The starting design is an 83-residue helical minibinder set against an antibiotic biosynthesis monooxygenase from Pseudomonadota. All structures and binding effects described here are inferred by computation, not measured.

Target sequence: MISRRTLIGWLALAPLLASAEENQQQAPKSDTAEQMYGLIGQLVAAPGKRDELASILINGIAGMPGCLSYIVSNDLQDDNALWVTEVWQSKAQHGASLSLDSVRQAIAKGRPLIAGFGQRVETLPLGGQGV

Starting binder: MSEEEREFREFMEEYEKIREAFSKALIKRVRENPDLDLDDPEAVQKFARDALNEFIKEHPEYDMAVAIYLWGDLPDIAEEAAQ

Backbone model:
């Protein structure tokens, strides 16, 4: 039986049709209020691999459509852990990023460097410097 | 239906089978660990994360996208397993 949340925003992965229509039609002003999507997640690197994992993540996310902020930080308490703090124009654009070749290649390169997943928190960004 | 929509649906059908398998494995681990305080949400979520990490390690054949989807669903899966 499908959980109420297993369909996390990924249904927005039909971009070709929606893209064409958006380019030809002016969006109503109320559509500019797309709800931003925030994500704070911890990745645990294999011993000695944290710097390499961080580099792969930083380089793999350059130029992602809809990404407003993507920050990779060392955990100061766990020498193997990284935190990734993300802000997106929408949850749908975050989901679509997982289909980008550059992101998939970074994830594939990073897979052997990841020992585990830590905490993951979804947030509703309210704004801030850089909006 | 576009090819991208078909591919996503096929991925989600396979994902759902894997999600169900993990949910069953988590329920079993909860039953095997009577000291886990089911009324402590932080303890349950940490237990579920440890279980997820073992599950992914046991299945190197799974695409990392599956692992990321499971990680995103983990709060719901853990809540279900603690019922």
């Amino acid at each position: 039986m499908i959980s109420r949340r297993t369909l996390i925003g990924w249904l927005a992965l039909a971009p070709l049709l929606a893209s064409a229509e958006e380019n030809q039609q002016q969006a109503p002003k109320s559509d500019t209020a797309e709800q931003m999507y925030g994500l704070i997640g911890q990745l645990v690197a294999a011993p000695g691999k944290r710097d390499e994992l961080a580099s792969i993540l930083i380089n793999g996310i350059a130029g992602m459509p809809g990404c407003l902020s993507y920050i990779v930080s060392n955990d100061l308490q766990d020498d193997n852990a990284l935190w990734v703090t993300e802000v997106w124009q929408s949850k749908a654009q975050h989901g679509a990023s997982l289909s980008l070749d550059s992101v998939r290649q970074a994830i594939a390169k990073g897979r052997p460097l990841i020992a585990g997943f830590g905490q993951r928190v979804e947030t509703l960004p309210l704004g801030g410097q850089g909006v | 239906m576009s090819e991208e929509e078909r591919e996503f649906r096929e991925f989600m059908e396979e994902y759902e089978k894997i999600r169900e398998a993990f949910s069953k494995a988590l329920i079993k681990r909860v039953r095997e660990n009577p000291d886990l305080d089911l009324d402590d949400p932080e303890a349950v979520q940490k237990f579920a994360r440890d279980a997820l990490n073992e599950f992914i390690k046991e299945h190197p054949e799974y695409d990392m996208a599956v692992a990321i989807y499971l990680w995103g669903d983990l709060p719901d899966i853990a809540e279900e397993a603690a019922q």

Binder helix 2 lies along a target strand, with R49 against G118 and Q119, and N53 hydrogen-bonded to the backbone of F117. From binder helix 3, M64, A67 and W71 gather around target F117, while I68 meets target L98. Each candidate alters the baseline, the best design so far.

Q: Does G72N give the target a stronger partner than the baseline?

A: No, it is predicted to give a weaker one. The helix 3 glycine only grazes target R120, whereas asparagine rests against it and forms a hydrogen bond. The binder also shifts, suggesting that this contact comes at the expense of the wider fit.

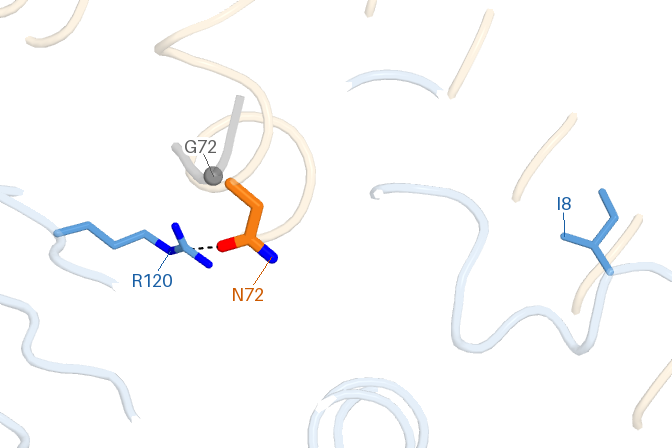
G72N, with the old residue in gray, the new in orange, and target I8 and R120 in blue. In every panel, a dashed line is a polar contact in that particular model; some don't hold up in repeat predictions, and the text doesn't count them.

Q: If R49K/E80K were adopted, would it be worth keeping?

A: No, predicted binding declines sharply. Binder R49 lies on target G118 and Q119, and E80 in helix 3 hydrogen-bonds to target S3, but the candidate cannot be placed reliably. Losing arginine's flat end group or reversing the charge at position 80 could be responsible.

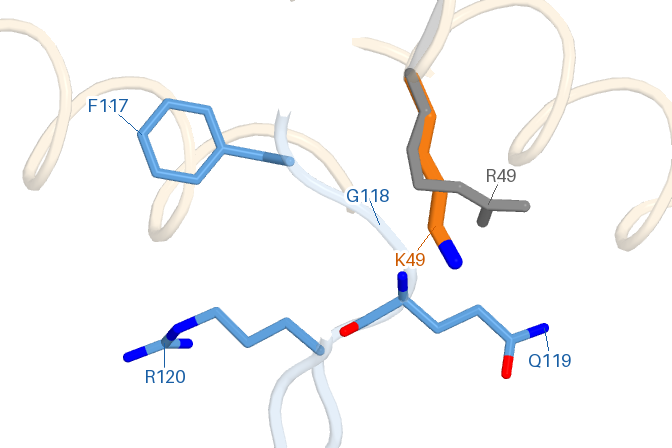
R49K, overlaid on the earlier pose, with target F117 through R120.

Q: Will the target be bound less tightly after E16N/A67G?

A: No, about equally tightly by prediction, so the baseline stays. Position 16 in helix 1 has no lasting target contact either way. Removing alanine's methyl at position 67 leaves only a faint touch on target F117, and binder D63 loses its salt bridge to target R104, apparently at little net cost.

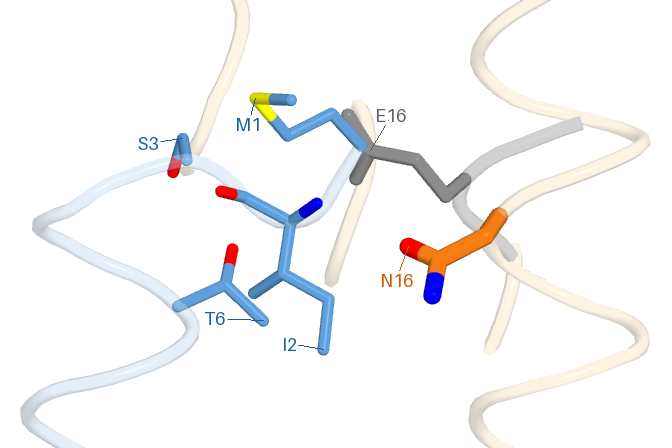
E16N, with target M1, I2, S3 and T6.

Q: How does W71R rate as a change to binding?

A: Very harmful, the prediction says. This helix 3 tryptophan covers target G41, Q42, L43, F117 and R120 and hydrogen-bonds to the G118 backbone. With arginine, no dependable arrangement emerges. A flexible, charged chain probably cannot replace a broad ring on this partly hydrophobic surface, especially beside positive R120.

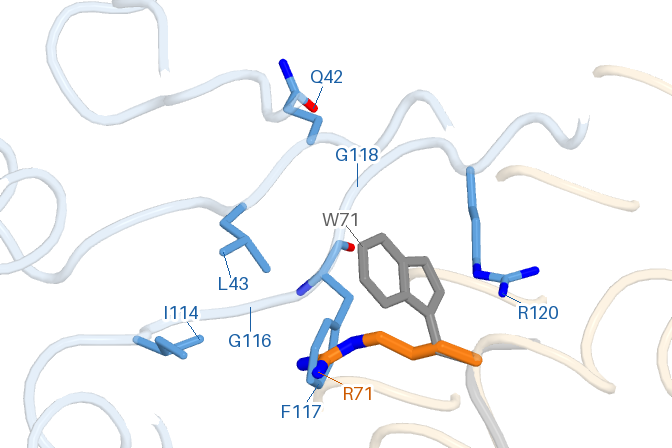
W71R, overlaid on the earlier pose, with target Q42, L43, F117 and R120.

Q: Does binding drop with N53I/P60S?

A: Yes, predicted binding drops steeply. Binder N53 rests on target G116 and bonds to the F117 backbone, while loop residue P60 brushes target R111. The candidate's placement is uncertain. Isoleucine's side chain cannot hydrogen-bond, a plausible cause, though losing proline's stiffness may also matter.

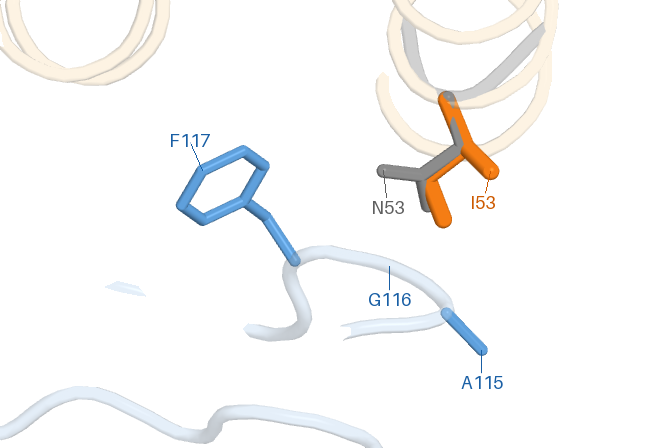
N53I, overlaid on the earlier pose, with target A115, G116 and F117.

Q: Is F11L better, worse or a tie?

A: Better by prediction, and it becomes the baseline. Phenylalanine at this helix 1 position makes no consistent contact, but leucine settles against target S99 and R104, and binder F8 now reaches S99 too. The smaller, branched side chain may let helix 1 fit this helical part of the target more closely.

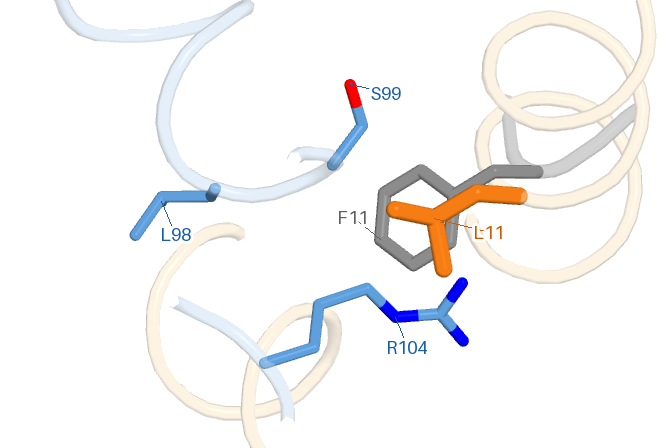
F11L, with the old binder overlaid on the new pose, beside target L98, S99 and R104.

Q: Does R9L/Y15W make the binder a stronger partner?

A: No, a far weaker one is predicted. Neither original helix 1 residue steadily engages the target, and afterward only W15 does, skimming target R104. The binder moves, separating its L11 from target S99 and its A65 from target L98, and breaking the hydrogen bond from its Y69 to the target G95 backbone. Tryptophan's bulk may be responsible, but R9L cannot be excluded.

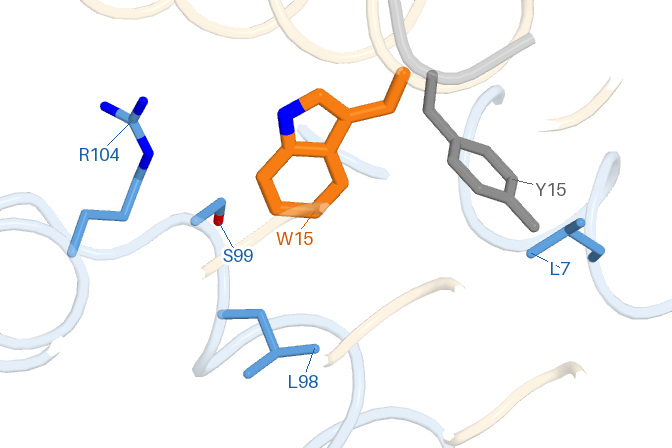
Y15W, with target L7, L98, S99 and R104.

Q: Would F8L/L52V be worth keeping?

A: No, computed binding declines. Leucine at position 8 preserves the contact with target S99, while the shorter valine in helix 2 gives up a marginal one with target F117. The binder shifts, its I56 gaining contact with F117 as its R49 loses it. This may be a poorer fit, though neither change is tested alone.

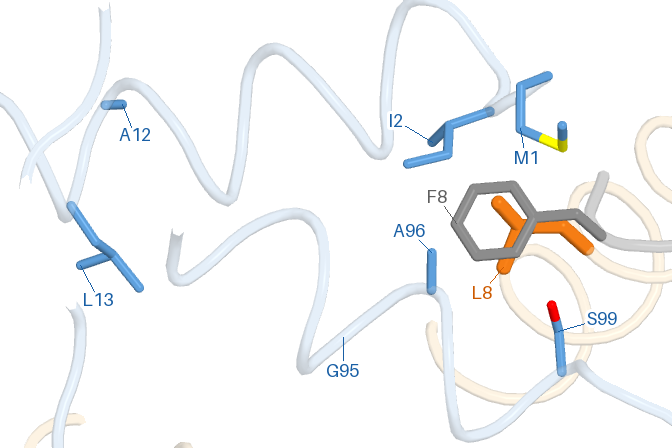
F8L, with target G95, A96 and S99.

Q: Will the target be held less tightly after P60E/D63E?

A: No, more tightly by prediction, and both changes join the baseline. In the binder's loop, position 60 still grazes target R111 and position 63 still forms a salt bridge with target R104, so the contacts do not explain the gain. Extra negative charge and glutamate's longer reach may suit these arginines.

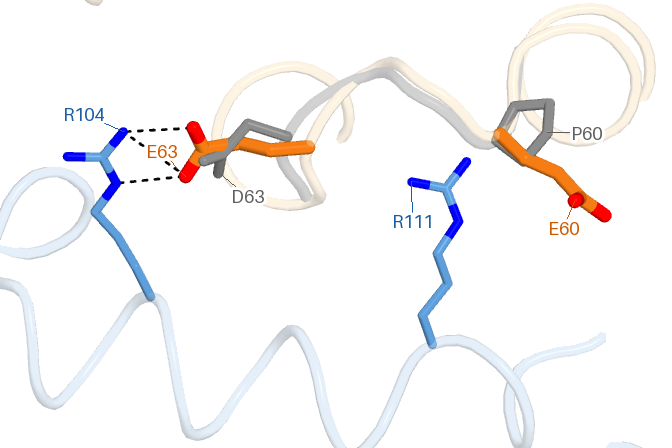
P60E/D63E, with target R104 and R111.

Q: How does K57R/I68F rate?

A: Beneficial, according to the prediction, and both changes carry forward. Position 57 in helix 2 remains just within reach of target A115. In helix 3, F68 keeps isoleucine's contacts with target L98, I107 and F117 and adds L43, although binder A65 leaves L98. The ring plausibly fills this hydrophobic patch better, but its contribution is not isolated.

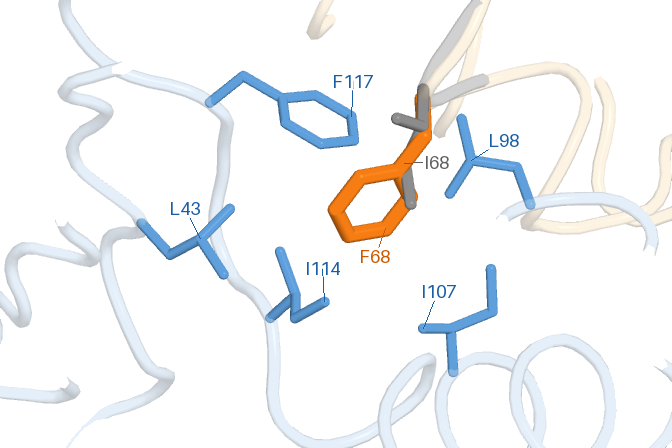
I68F, with target L43, L98, I107 and F117.

Q: Does binding drop with M64F/A65W?

A: Yes, modelled binding drops heavily. Binder F64 retains methionine's contacts with target I107, R111 and F117 and adds I114, while W65 presses on target R104, which alanine only brushes. However, binder F68 loses target L43, and binder F8 trades target A96 for L13. Adjacent large rings may crowd helix 3 against the target.

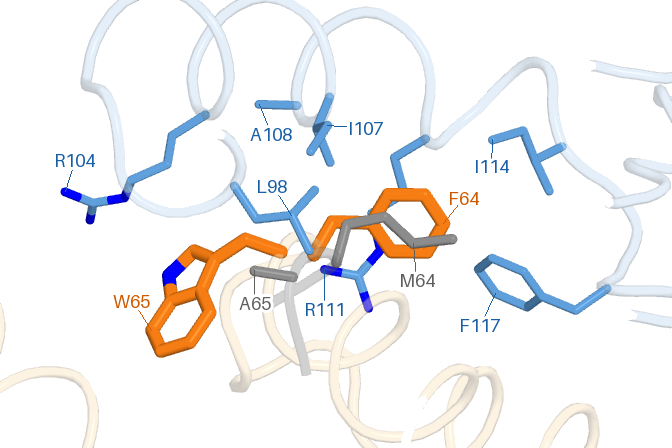
M64F/A65W, with target R104, I107, R111, I114 and F117.

Q: Which fits H59M/Y69F: better, worse or tie?

A: Worse, by a wide predicted margin. Loop position 59 keeps its backbone hydrogen bond to target R111, while binder E60 gains such a bond and I56 loses one. In helix 3, F69 still meets target L98 but loses both packing and hydrogen bonding to G95. The missing hydroxyl is a likely cause, though H59M may contribute.

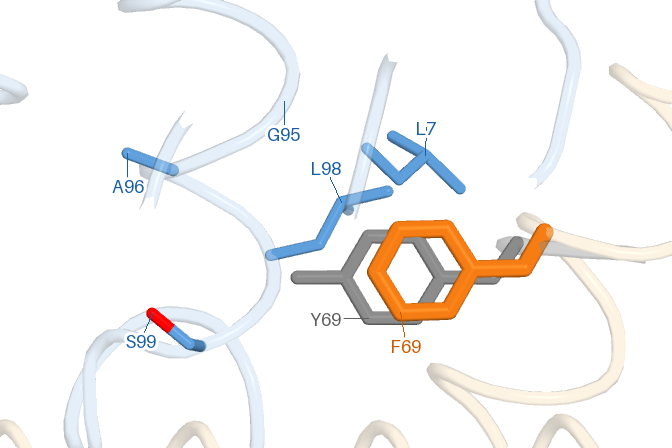
Y69F, with target G95, A96, L98 and S99.

Q: Does G72W give the target a stronger partner?

A: No, an equivalent one is predicted, and the baseline keeps glycine. In place of a faint touch on target R120, tryptophan reaches target L39, H94 and L98. Binder A65 and P75 also gain contacts with target L98 and R120, respectively. A large ring seems to fit, and the contacts leave the lack of benefit unexplained.

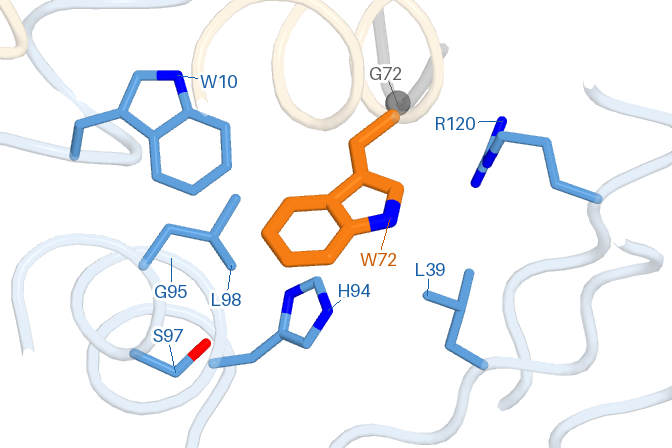
G72W, with target L39, H94, L98 and R120.

Q: If R49F/F68Y were adopted, would it be worth keeping?

A: No, predicted binding declines greatly. Where binder R49 spans target F117, G118 and Q119, phenylalanine meets only G118. Binder Y68 hydrogen-bonds to target E86 and keeps L98 but leaves L43, I107 and F117, and the binder repositions. The hydroxyl may draw the ring out of its hydrophobic patch, although either change could do the damage.

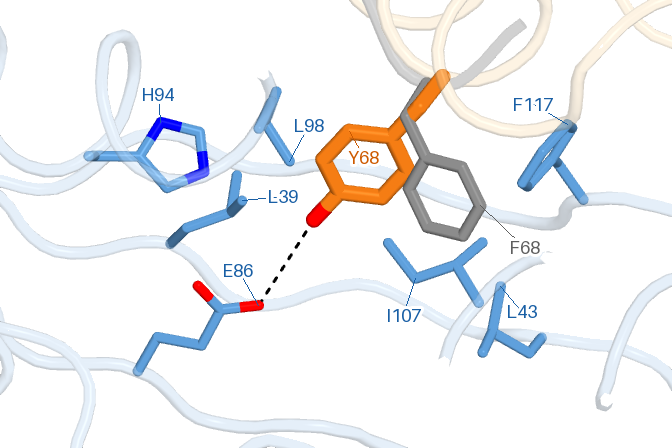
F68Y, with target L43, E86, L98, I107 and F117.

Q: Will the target be bound less tightly after F8A/A67Y?

A: No, about equally tightly as modelled, and the baseline stands. Alanine at position 8 loses target A96 and scarcely reaches S99, while Y67 rests on target F117 as alanine does. Binder I56 gains contact with F117 and binder Y69 hydrogen-bonds to S99, perhaps offsetting the lost ring.

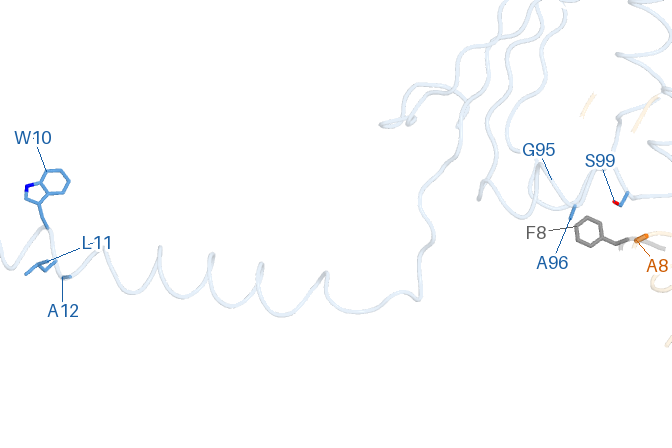
F8A, with target G95, A96 and S99.

Q: Does binding drop with L11A?

A: Yes, predicted binding drops sharply. Leucine lies against target S99 and R104, whereas alanine meets target T6 in a displaced binder. Binder F8 moves from target A96 and S99 to W10, and binder Y69 loses its packing against target G95. Alanine is probably too short to hold helix 1 in place.

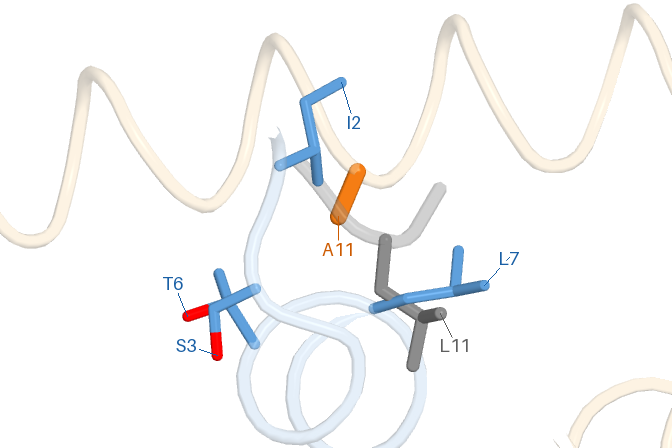
L11A, with the old binder overlaid on the new pose, beside target I2, S3, T6 and L7.

The best design carries F11L/K57R/P60E/D63E/I68F. It is predicted to bind far better than the starting design, and its interface is modelled with confidence.

Final binder: MSEEEREFRELMEEYEKIREAFSKALIKRVRENPDLDLDDPEAVQKFARDALNEFIREHEEYEMAVAFYLWGDLPDIAEEAAQ

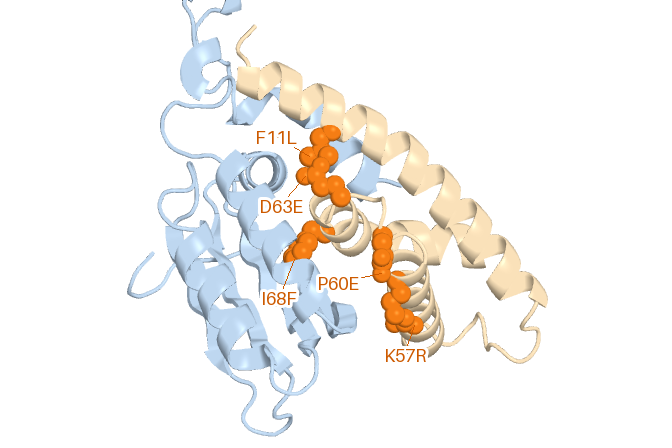
The final complex, with the target pale blue, the binder pale orange and the changed side chains as orange spheres.

The predictions favor a binder that covers the hydrophobic surface around target L43, L98, I107 and F117, using tryptophan at 71, phenylalanine at 68 and methionine at 64. They also favor leucine at binder position 11, over both phenylalanine and alanine. Around this core, they favor binder R49 along the target strand, N53 and Y69 hydrogen-bonding to the target backbone, and glutamates at 60 and 63 near the target's arginines, with the backbone of binder residues 56, 59 and 62 holding target R111. Support is clearest for L11 and W71, since the other side-chain preferences rest on paired changes.

Binder position 67 appears tolerant, and position 72 accepts glycine or tryptophan but fares worse with asparagine. The predictions argue against arginine at 71, large rings at 64 and 65 together, and, more tentatively, a hydroxyl on the ring at 68. They also give little reason to pursue a new contact that displaces the rest of the interface.